Biochemist: What are the two sequences?

Structural biologist: The target is a hemerythrin HHE cation binding domain-containing protein from Alicyclobacillus: MRRRRHESLQPLTRHHHYALVVAMHLVRREQPASALAAELRHFWENGGQAHFREEEEILLPAYAKYGSLERPEIVQMLVEHVKIRSLVSRALEDGDESVFEELGALLRAHVQLEEQTVFPLIEDTLQEPDLARLAPFFEEHRASSPYAGGAEQQNPS

The starting design is a 71-residue minibinder: MRFRIIPKDEPFLPPGYSSFNLYDDDDLILHGMKYRGYVYLIDFDSPDIPLYEIPWDDFKRLFPDAVRVLR

Predicted structure:
């Protein structure tokens, strides 16, 4: 295992910690279903969707300049994104409690795939300038969206 | 004391979570989160990335300064 994640990828890894806690709760199902659904909704709506989009729209396209998207681990990662989106929709939009354990297990396995296989592949494939350029994009995606009518923040003073 | 707990601000966490780093001297050894009665520890450098769940009461005995620095 690599001892240190590249600085540009660390925001994604820190979010994976929260994902693993949510996954553990979903698998164990020791909390009421309404509490598990609320936790899953917060995770998904306050960073989880953005995390997947950052990987699909920023990280993997940068990797693709020098690496193949047809590698089995990349294909698996993308398939798992779709499967997780489907299970989340069933859990939250359909109120289907029966998917919690499957979703939690998949989410845990997905984080492991990214941390143990995909992220190291990307770090070995991209050169340092390419990796460093990614950092602002992941930090920006973690902030609240400024898409409320295009308004900009104003500094009082 | 050799072990230090340093709180971290993680904007993606809901109310009730506390996030922190655990150091041995200057070496970061674990990421941690506290939620309700449990502490969740993870070492992303471990081969299978285990997540450890420890009762808060047990964690406090191992790291007494946690009471002062974590909610």
């Amino acid at each position: 295992m690599r001892r240190r994640r590249h600085e540009s990828l660390q925001p994604l890894t820190r979010h994976h910690h929260y994902a693993l806690v949510v996954a553990m709760h979903l698998v164990r199902r020791e909390q009421p279903a309404s509490a598990l659904a609320a936790e899953l909704r917060h995770f998904w709506e306050n960073g989880g969707q953005a995390h997947f989009r950052e990987e699909e729209e920023i990280l993997l396209p940068a990797y693709a300049k020098y690496g193949s998207l047809e590698r089995p681990e990349i294909v698996q990662m993308l398939v798992e994104h779709v499967k997780i989106r489907s299970l989340v929709s069933r859990a939250l939009e359909d109120g289907d409690e029966s998917v919690f354990e499957e979703l939690g297990a998949l989410l845990r396995a997905h984080v492991q795939l990214e941390e143990q296989t995909v992220f190291p592949l990307i770090e070995d494939t991209l050169q340092e300038p390419d990796l460093a350029r990614l950092a602002p994009f992941f930090e920006e995606h973690r902030a609240s969206s400024p898409y409320a009518g295009g308004a900009e923040q104003q500094n009082p003073s | 004391m050799r072990f230090r707990i340093i709180p971290k601000d993680e904007p993606f966490l809901p109310p009730g979570y506390s996030s922190f780093n655990l150091y041995d001297d200057d070496d970061l050894i674990l990421h941690g989160m506290k939620y309700r009665g449990y502490v969740y520890l993870i070492d992303f450098d471990s081969p299978d990335i285990p997540l450890y769940e420890i009762p808060w009461d047990d964690f406090k005995r191992l790291f007494p300064d946690a009471v002062r620095v974590l909610r």

Biochemist: And the site?

Structural biologist: It is mostly helical. A binder loop spanning positions 10 to 17 lies against target R14, H15, Y18 and H42, while the binder's strands cover target H17, V21 and M24. A later loop reaches target Q112, E115 and Q116. All structures and effects here come from computation, with no experimental measurement. Each step mutates the best design so far, which we call the template.

Biochemist: True or false: a variant with F12G, I42M and D45E would outperform the template.

Structural biologist: False, it is predicted to underperform. Binder F12 rests against target R14, H15, Y18 and R142, and glycine leaves that surface largely uncovered. Binder M42 adds contact with target T13 and L20, and binder E45 meets target R2, but the pose shifts and hydrogen bonds to target E39 and H25 disappear. Losing the ring is a plausible cause, though it isn't isolated.

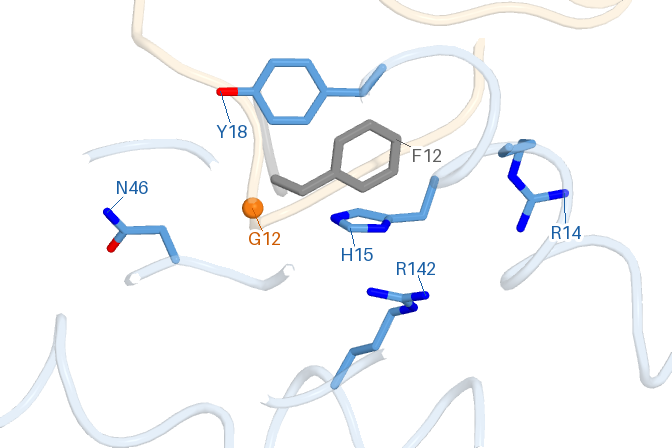
F12G near target R14, H15, Y18 and R142, with the old side chain gray, the new one orange and target residues blue. Throughout, dashed lines are the polar contacts of just the one model drawn; a bond that most other predictions lack is treated as absent in the text.

Biochemist: Do N21D and I49T make it bind better?

Structural biologist: Yes, predicted binding goes up, and this becomes the template. Binder N21, on the second strand, has no stable partner, whereas aspartate forms a salt bridge with target R14. Binder T49, in a loop, keeps the isoleucine's contact with target Q116 but loses E115. The new charge pair is the likelier contributor.

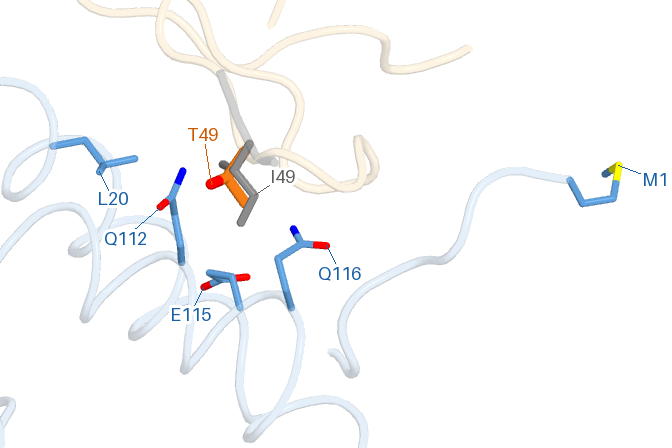
I49T with target Q112, E115 and Q116.

Biochemist: Briefly, P14E and binding?

Structural biologist: No real predicted effect, so the template stays. The binder's proline lies against target Y18 and H42. Glutamate still touches H42 and makes backbone hydrogen bonds to both, but brings its negative charge near target E39. Gain and repulsion may cancel.

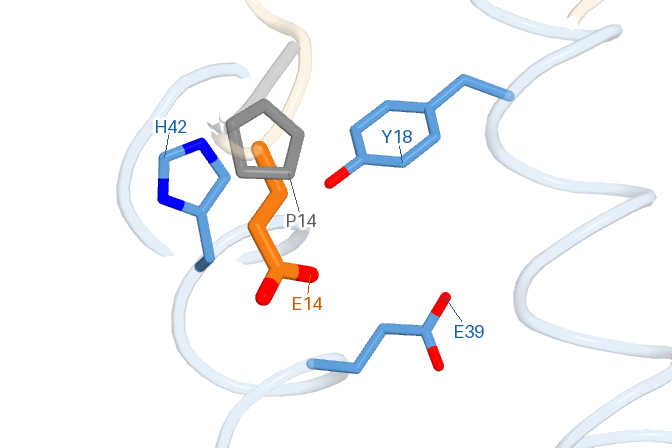
P14E with target Y18, E39 and H42.

Biochemist: Do G16I and M33W give better affinity than the template has?

Structural biologist: No, far poorer predicted affinity, and the complex can't be modelled reliably. Binder G16 is a loop residue without a lasting contact, while binder M33, on the third strand, nestles against target H17, Y18 and V21. Tryptophan might crowd that spot, or isoleucine might strain the loop, but without a trustworthy pose both are guesses.

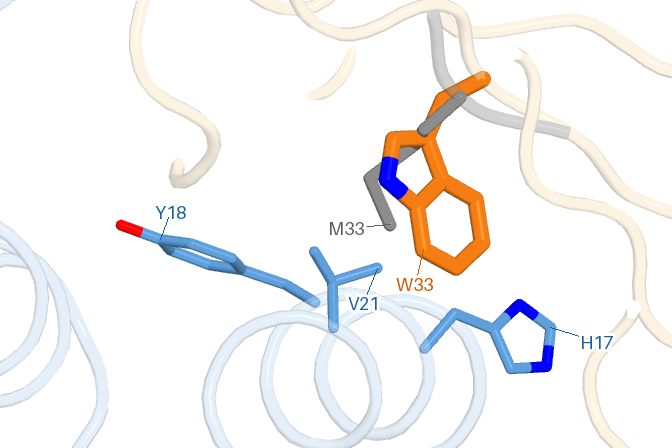
M33W with target H17, Y18 and V21.

Biochemist: Could P11K cost the binder some grip?

Structural biologist: No, the modelled grip stays about as before, and we keep the template. The binder's loop proline leans on target R142 and A143, while lysine finds no settled partner. Binder T49 picks up target E115. The proline's contacts seem to contribute little.

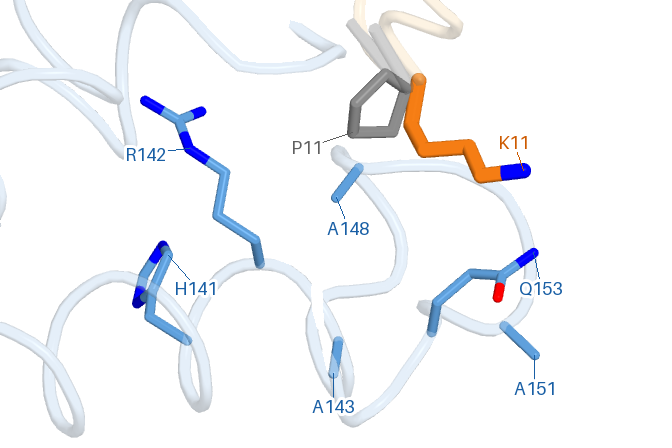
P11K with target H141, R142 and A143.

Biochemist: How do L28N and Y35F affect affinity?

Structural biologist: Predicted affinity decreases. Both are on the binder's third strand. Leucine only grazes target R2, and asparagine hydrogen bonds to it, while phenylalanine loses the tyrosine's faint contact with target H25. These contacts don't explain the decline.

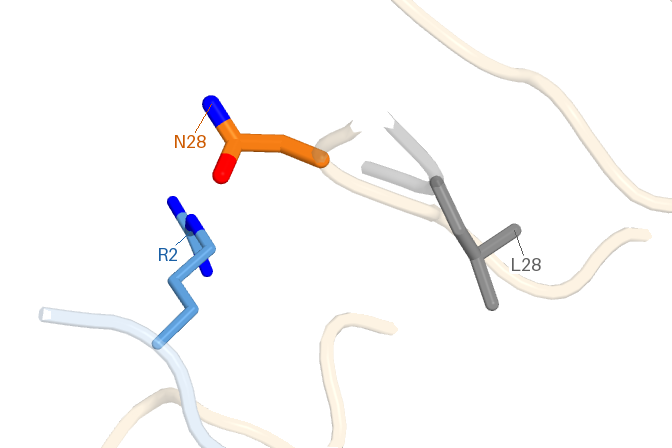
L28N near target R2, with the old binder laid onto the new pose.

Biochemist: True or false: P11D, F12Y and Y17E together would outperform the template.

Structural biologist: True, by prediction, and all three carry forward. In this binder loop, D11 moves from the proline's partners to target H141. Binder Y12 stays against target H15 and Y18, adds R142, and hydrogen bonds to the backbone of target R14 and, through its own backbone, to target H42.

Binder E17 gives up the tyrosine's contact with target Y18 and its hydrogen bond to E39. Binder Y35 takes over both roles and also touches target V21. That handover may help, but no single mutation can be credited.

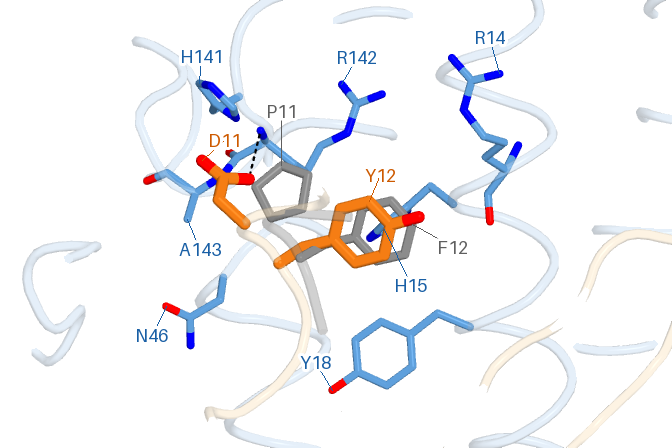
F12Y and P11D with target R14, H15, Y18, H141 and R142.

Biochemist: Does L13F make it bind better?

Structural biologist: No, it is predicted to bind worse. Leucine and phenylalanine both sit against target Y18 from this binder loop, and small contacts are gained elsewhere. The contacts offer no clear reason, though the rigid ring may fit less well.

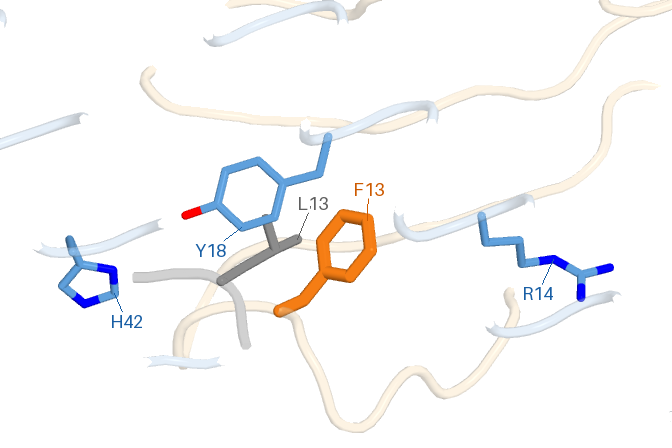
L13F with target R14, Y18 and H42.

Biochemist: Briefly, L13Q, H31F and Y35H?

Structural biologist: They severely impair predicted binding. Binder Q13 loses the leucine's hold on target Y18. Binder H35 keeps none of the tyrosine's contacts with target Y18, V21, H25 and E39. Binder F31, on the same strand, reaches target T13, where histidine only brushed the surface. Binder Y12 also leaves target Y18, so uncovering that ring probably contributes.

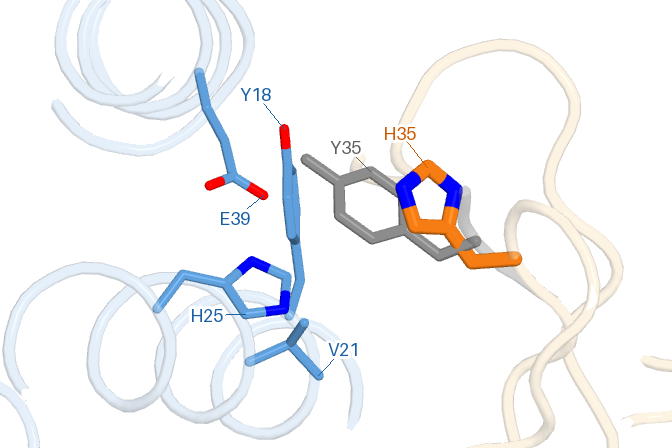
Y35H with target Y18, V21, H25 and E39.

Biochemist: Do P14G, R36W and E53S give better affinity?

Structural biologist: No, much poorer computed affinity. Glycine loses the proline's contact with target H42. Binder R36, in a loop, forms a salt bridge with target E39 and a hydrogen bond to Q31, while binder E53, on the fifth strand, pairs with target R28. Neither replacement keeps those links. The lost charge pairs look costly, but we can't apportion the damage.

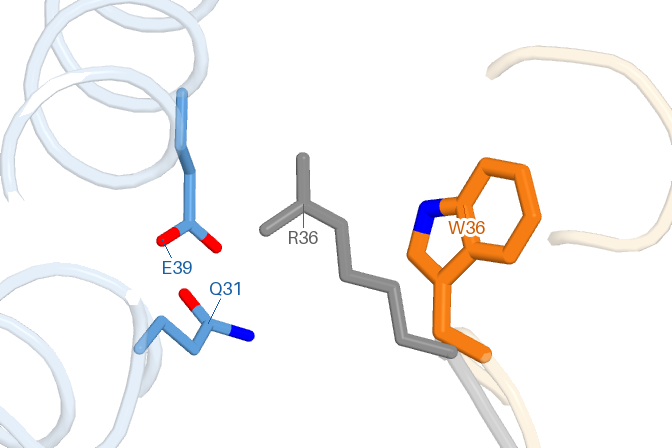
R36W with target Q31 and E39.

Biochemist: Could M33Y cost some grip?

Structural biologist: Yes, the predicted grip loosens greatly. The binder's methionine touches target Y18 and V21, and tyrosine retains only Y18. Binder H31 gains a hydrogen bond to target H17 as binder Y40 loses one. Together with the tryptophan variant, this suggests the spot suits a slim, flexible side chain better than a ring.

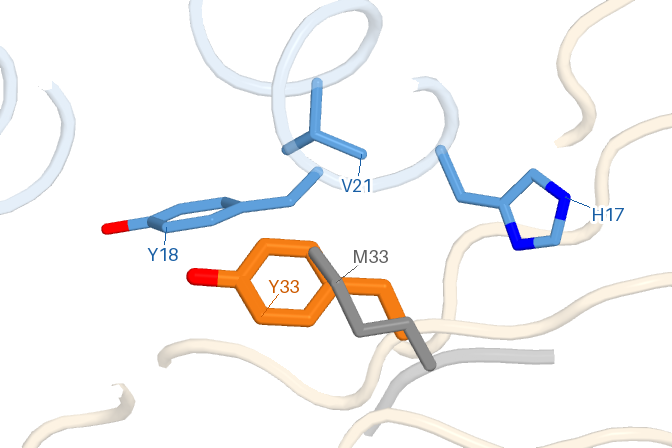
M33Y with target H17, Y18 and V21.

Biochemist: What does Y35V do to affinity?

Structural biologist: Affinity decreases in the prediction. The binder's tyrosine spans target Y18, V21 and H25 and hydrogen bonds to E39, while valine just brushes V21. This mutation comes alone, so the tyrosine matters, presumably through its reach and hydroxyl.

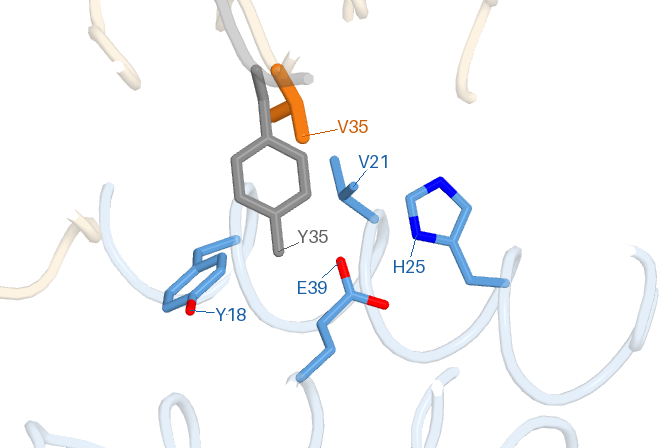
Y35V with target Y18, V21, H25 and E39.

Biochemist: True or false: P14S would outperform the template.

Structural biologist: False, it is expected to underperform. The binder's proline rests on target H42, which serine hardly reaches. Glutamate kept that contact and tied with the earlier template, so touching H42 may matter more than proline's rigidity.

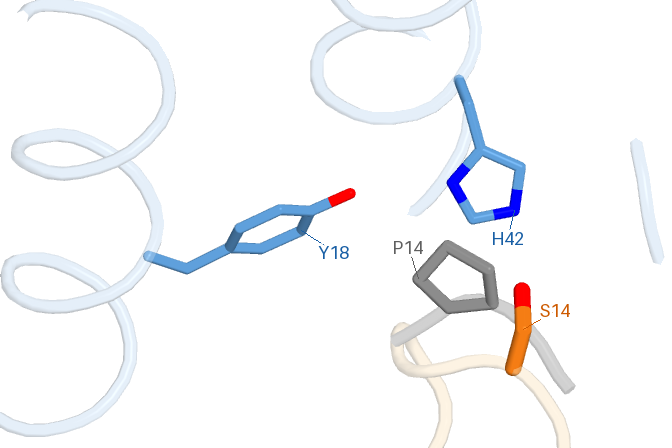
P14S with target Y18 and H42.

Biochemist: Do Y12F and T49I make it bind better?

Structural biologist: No, predicted binding stays about the same, and the template stands. Both restore starting residues. Binder F12 loses the tyrosine's hydrogen bonds but still covers target H15 and Y18. Binder I49 sits more fully against target Q112, E115 and Q116 than threonine does. Either the changes offset each other or neither matters much.

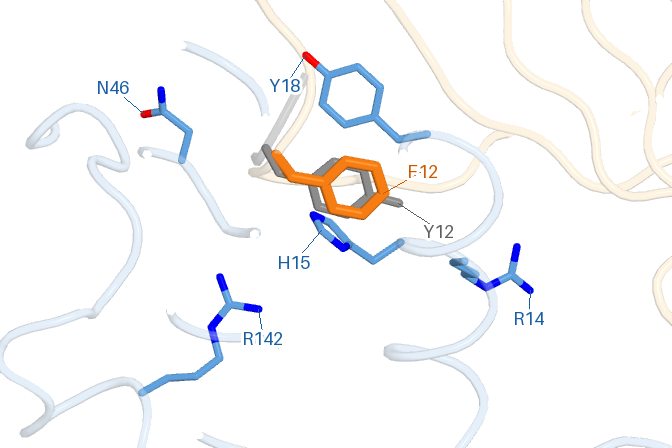
Y12F with target R14, H15, Y18 and R142.

Biochemist: Briefly, E10Q and L13I?

Structural biologist: They badly impair modelled binding. Neutral glutamine loses binder E10's salt bridge to target R14. Binder I13 still touches target Y18 and adds H15, but the pose shifts, and binder Y12 leaves target Y18 and H42 for G47, A50 and E54. Lost charge or altered branching could each unsettle the loop.

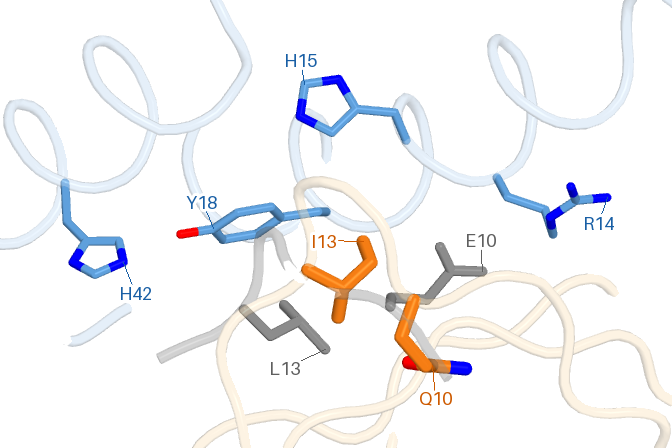
L13I and E10Q with target R14, H15, Y18 and H42.

Biochemist: Does L51E give better affinity?

Structural biologist: Yes, better predicted affinity, making this the template. The leucine, on the binder's fifth strand, lies against target L20 and V21, while glutamate has no persistent partner. Binder Y40 also loses its backbone hydrogen bond to target H17. The contacts don't account for the gain, although long-range attraction to target arginines is conceivable.

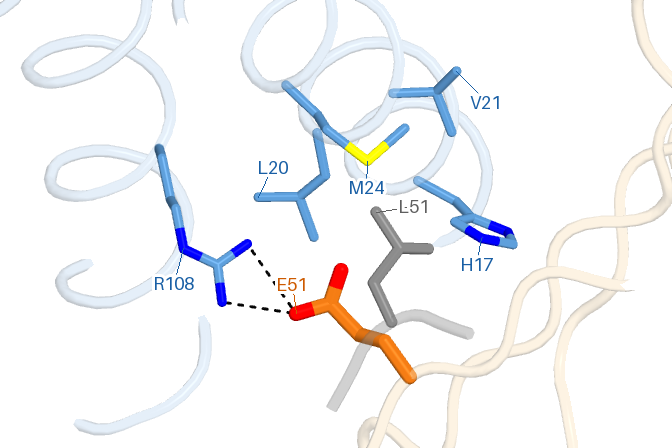
L51E with target L20, V21, M24 and R108.

Biochemist: Could D11L and F44K cost some grip?

Structural biologist: Yes, the computed grip loosens sharply. In this template, binder D11 hydrogen bonds to the backbone of target R142 and A143. Leucine's side chain cannot, and touches only target H141. In the later loop, binder F44 merely skims target T13, and lysine contacts nothing consistently. The lost bonds may matter, but lysine at 11 was tolerated earlier, so F44K could be responsible, perhaps by disturbing the binder's own fold.

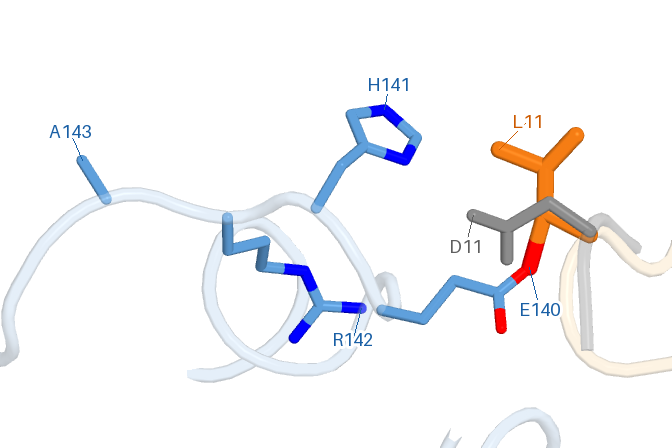
D11L with target H141, R142 and A143.

Biochemist: What is the effect of L13K on affinity?

Structural biologist: Predicted affinity decreases steeply. Lysine scarcely touches target Y18, where the binder's leucine sits firmly. Binder Y12 again abandons target Y18 and H42, moving toward G47 and E54. The leucine seems to help seat the whole loop.

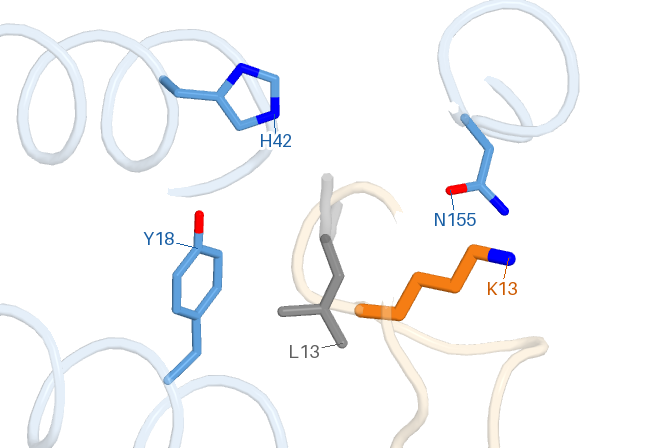
L13K with target Y18 and H42.

Biochemist: Which design is best overall?

Structural biologist: The one carrying P11D, F12Y, Y17E, N21D, I49T and L51E. It has a confidently modelled interface and is predicted to bind far better than the start: MRFRIIPKDEDYLPPGESSFDLYDDDDLILHGMKYRGYVYLIDFDSPDTPEYEIPWDDFKRLFPDAVRVLR

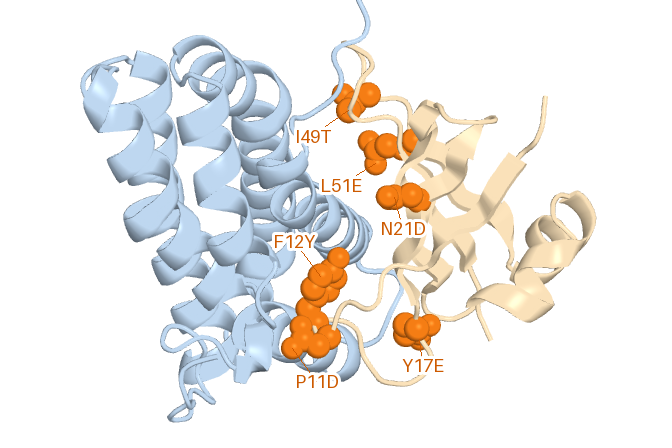
The final complex, with the target pale blue, the binder pale orange and side chains that differ from the start as orange spheres.

Biochemist: So what does this target want from a binder?

Structural biologist: The predictions favor close cover of target Y18 and V21. On the binder, that means leucine at 13, flexible methionine at 33 and tyrosine at 35, whose hydroxyl reaches target E39. They also favor an aromatic ring at binder 12 and a side chain at binder 14 that meets target H42, such as proline. Binder Y40 and I42 extend the cover to target M24 and H17, though neither is tested alone.

Around that core, the favored designs have complementary charges: binder D21 with target R14, binder R36 with target E39, and binder E53 with target R28. Binder D11 bonds to the target backbone at R142 and A143. Support for these comes only from combined mutations. Glutamate is favored over leucine at binder 51, for reasons the contacts leave open.

The predictions argue against bulky rings at binder 33, small residues at 14 or 35, and removing those salt bridges. Every variant replacing binder L13 also fares worse, even with another hydrophobic residue.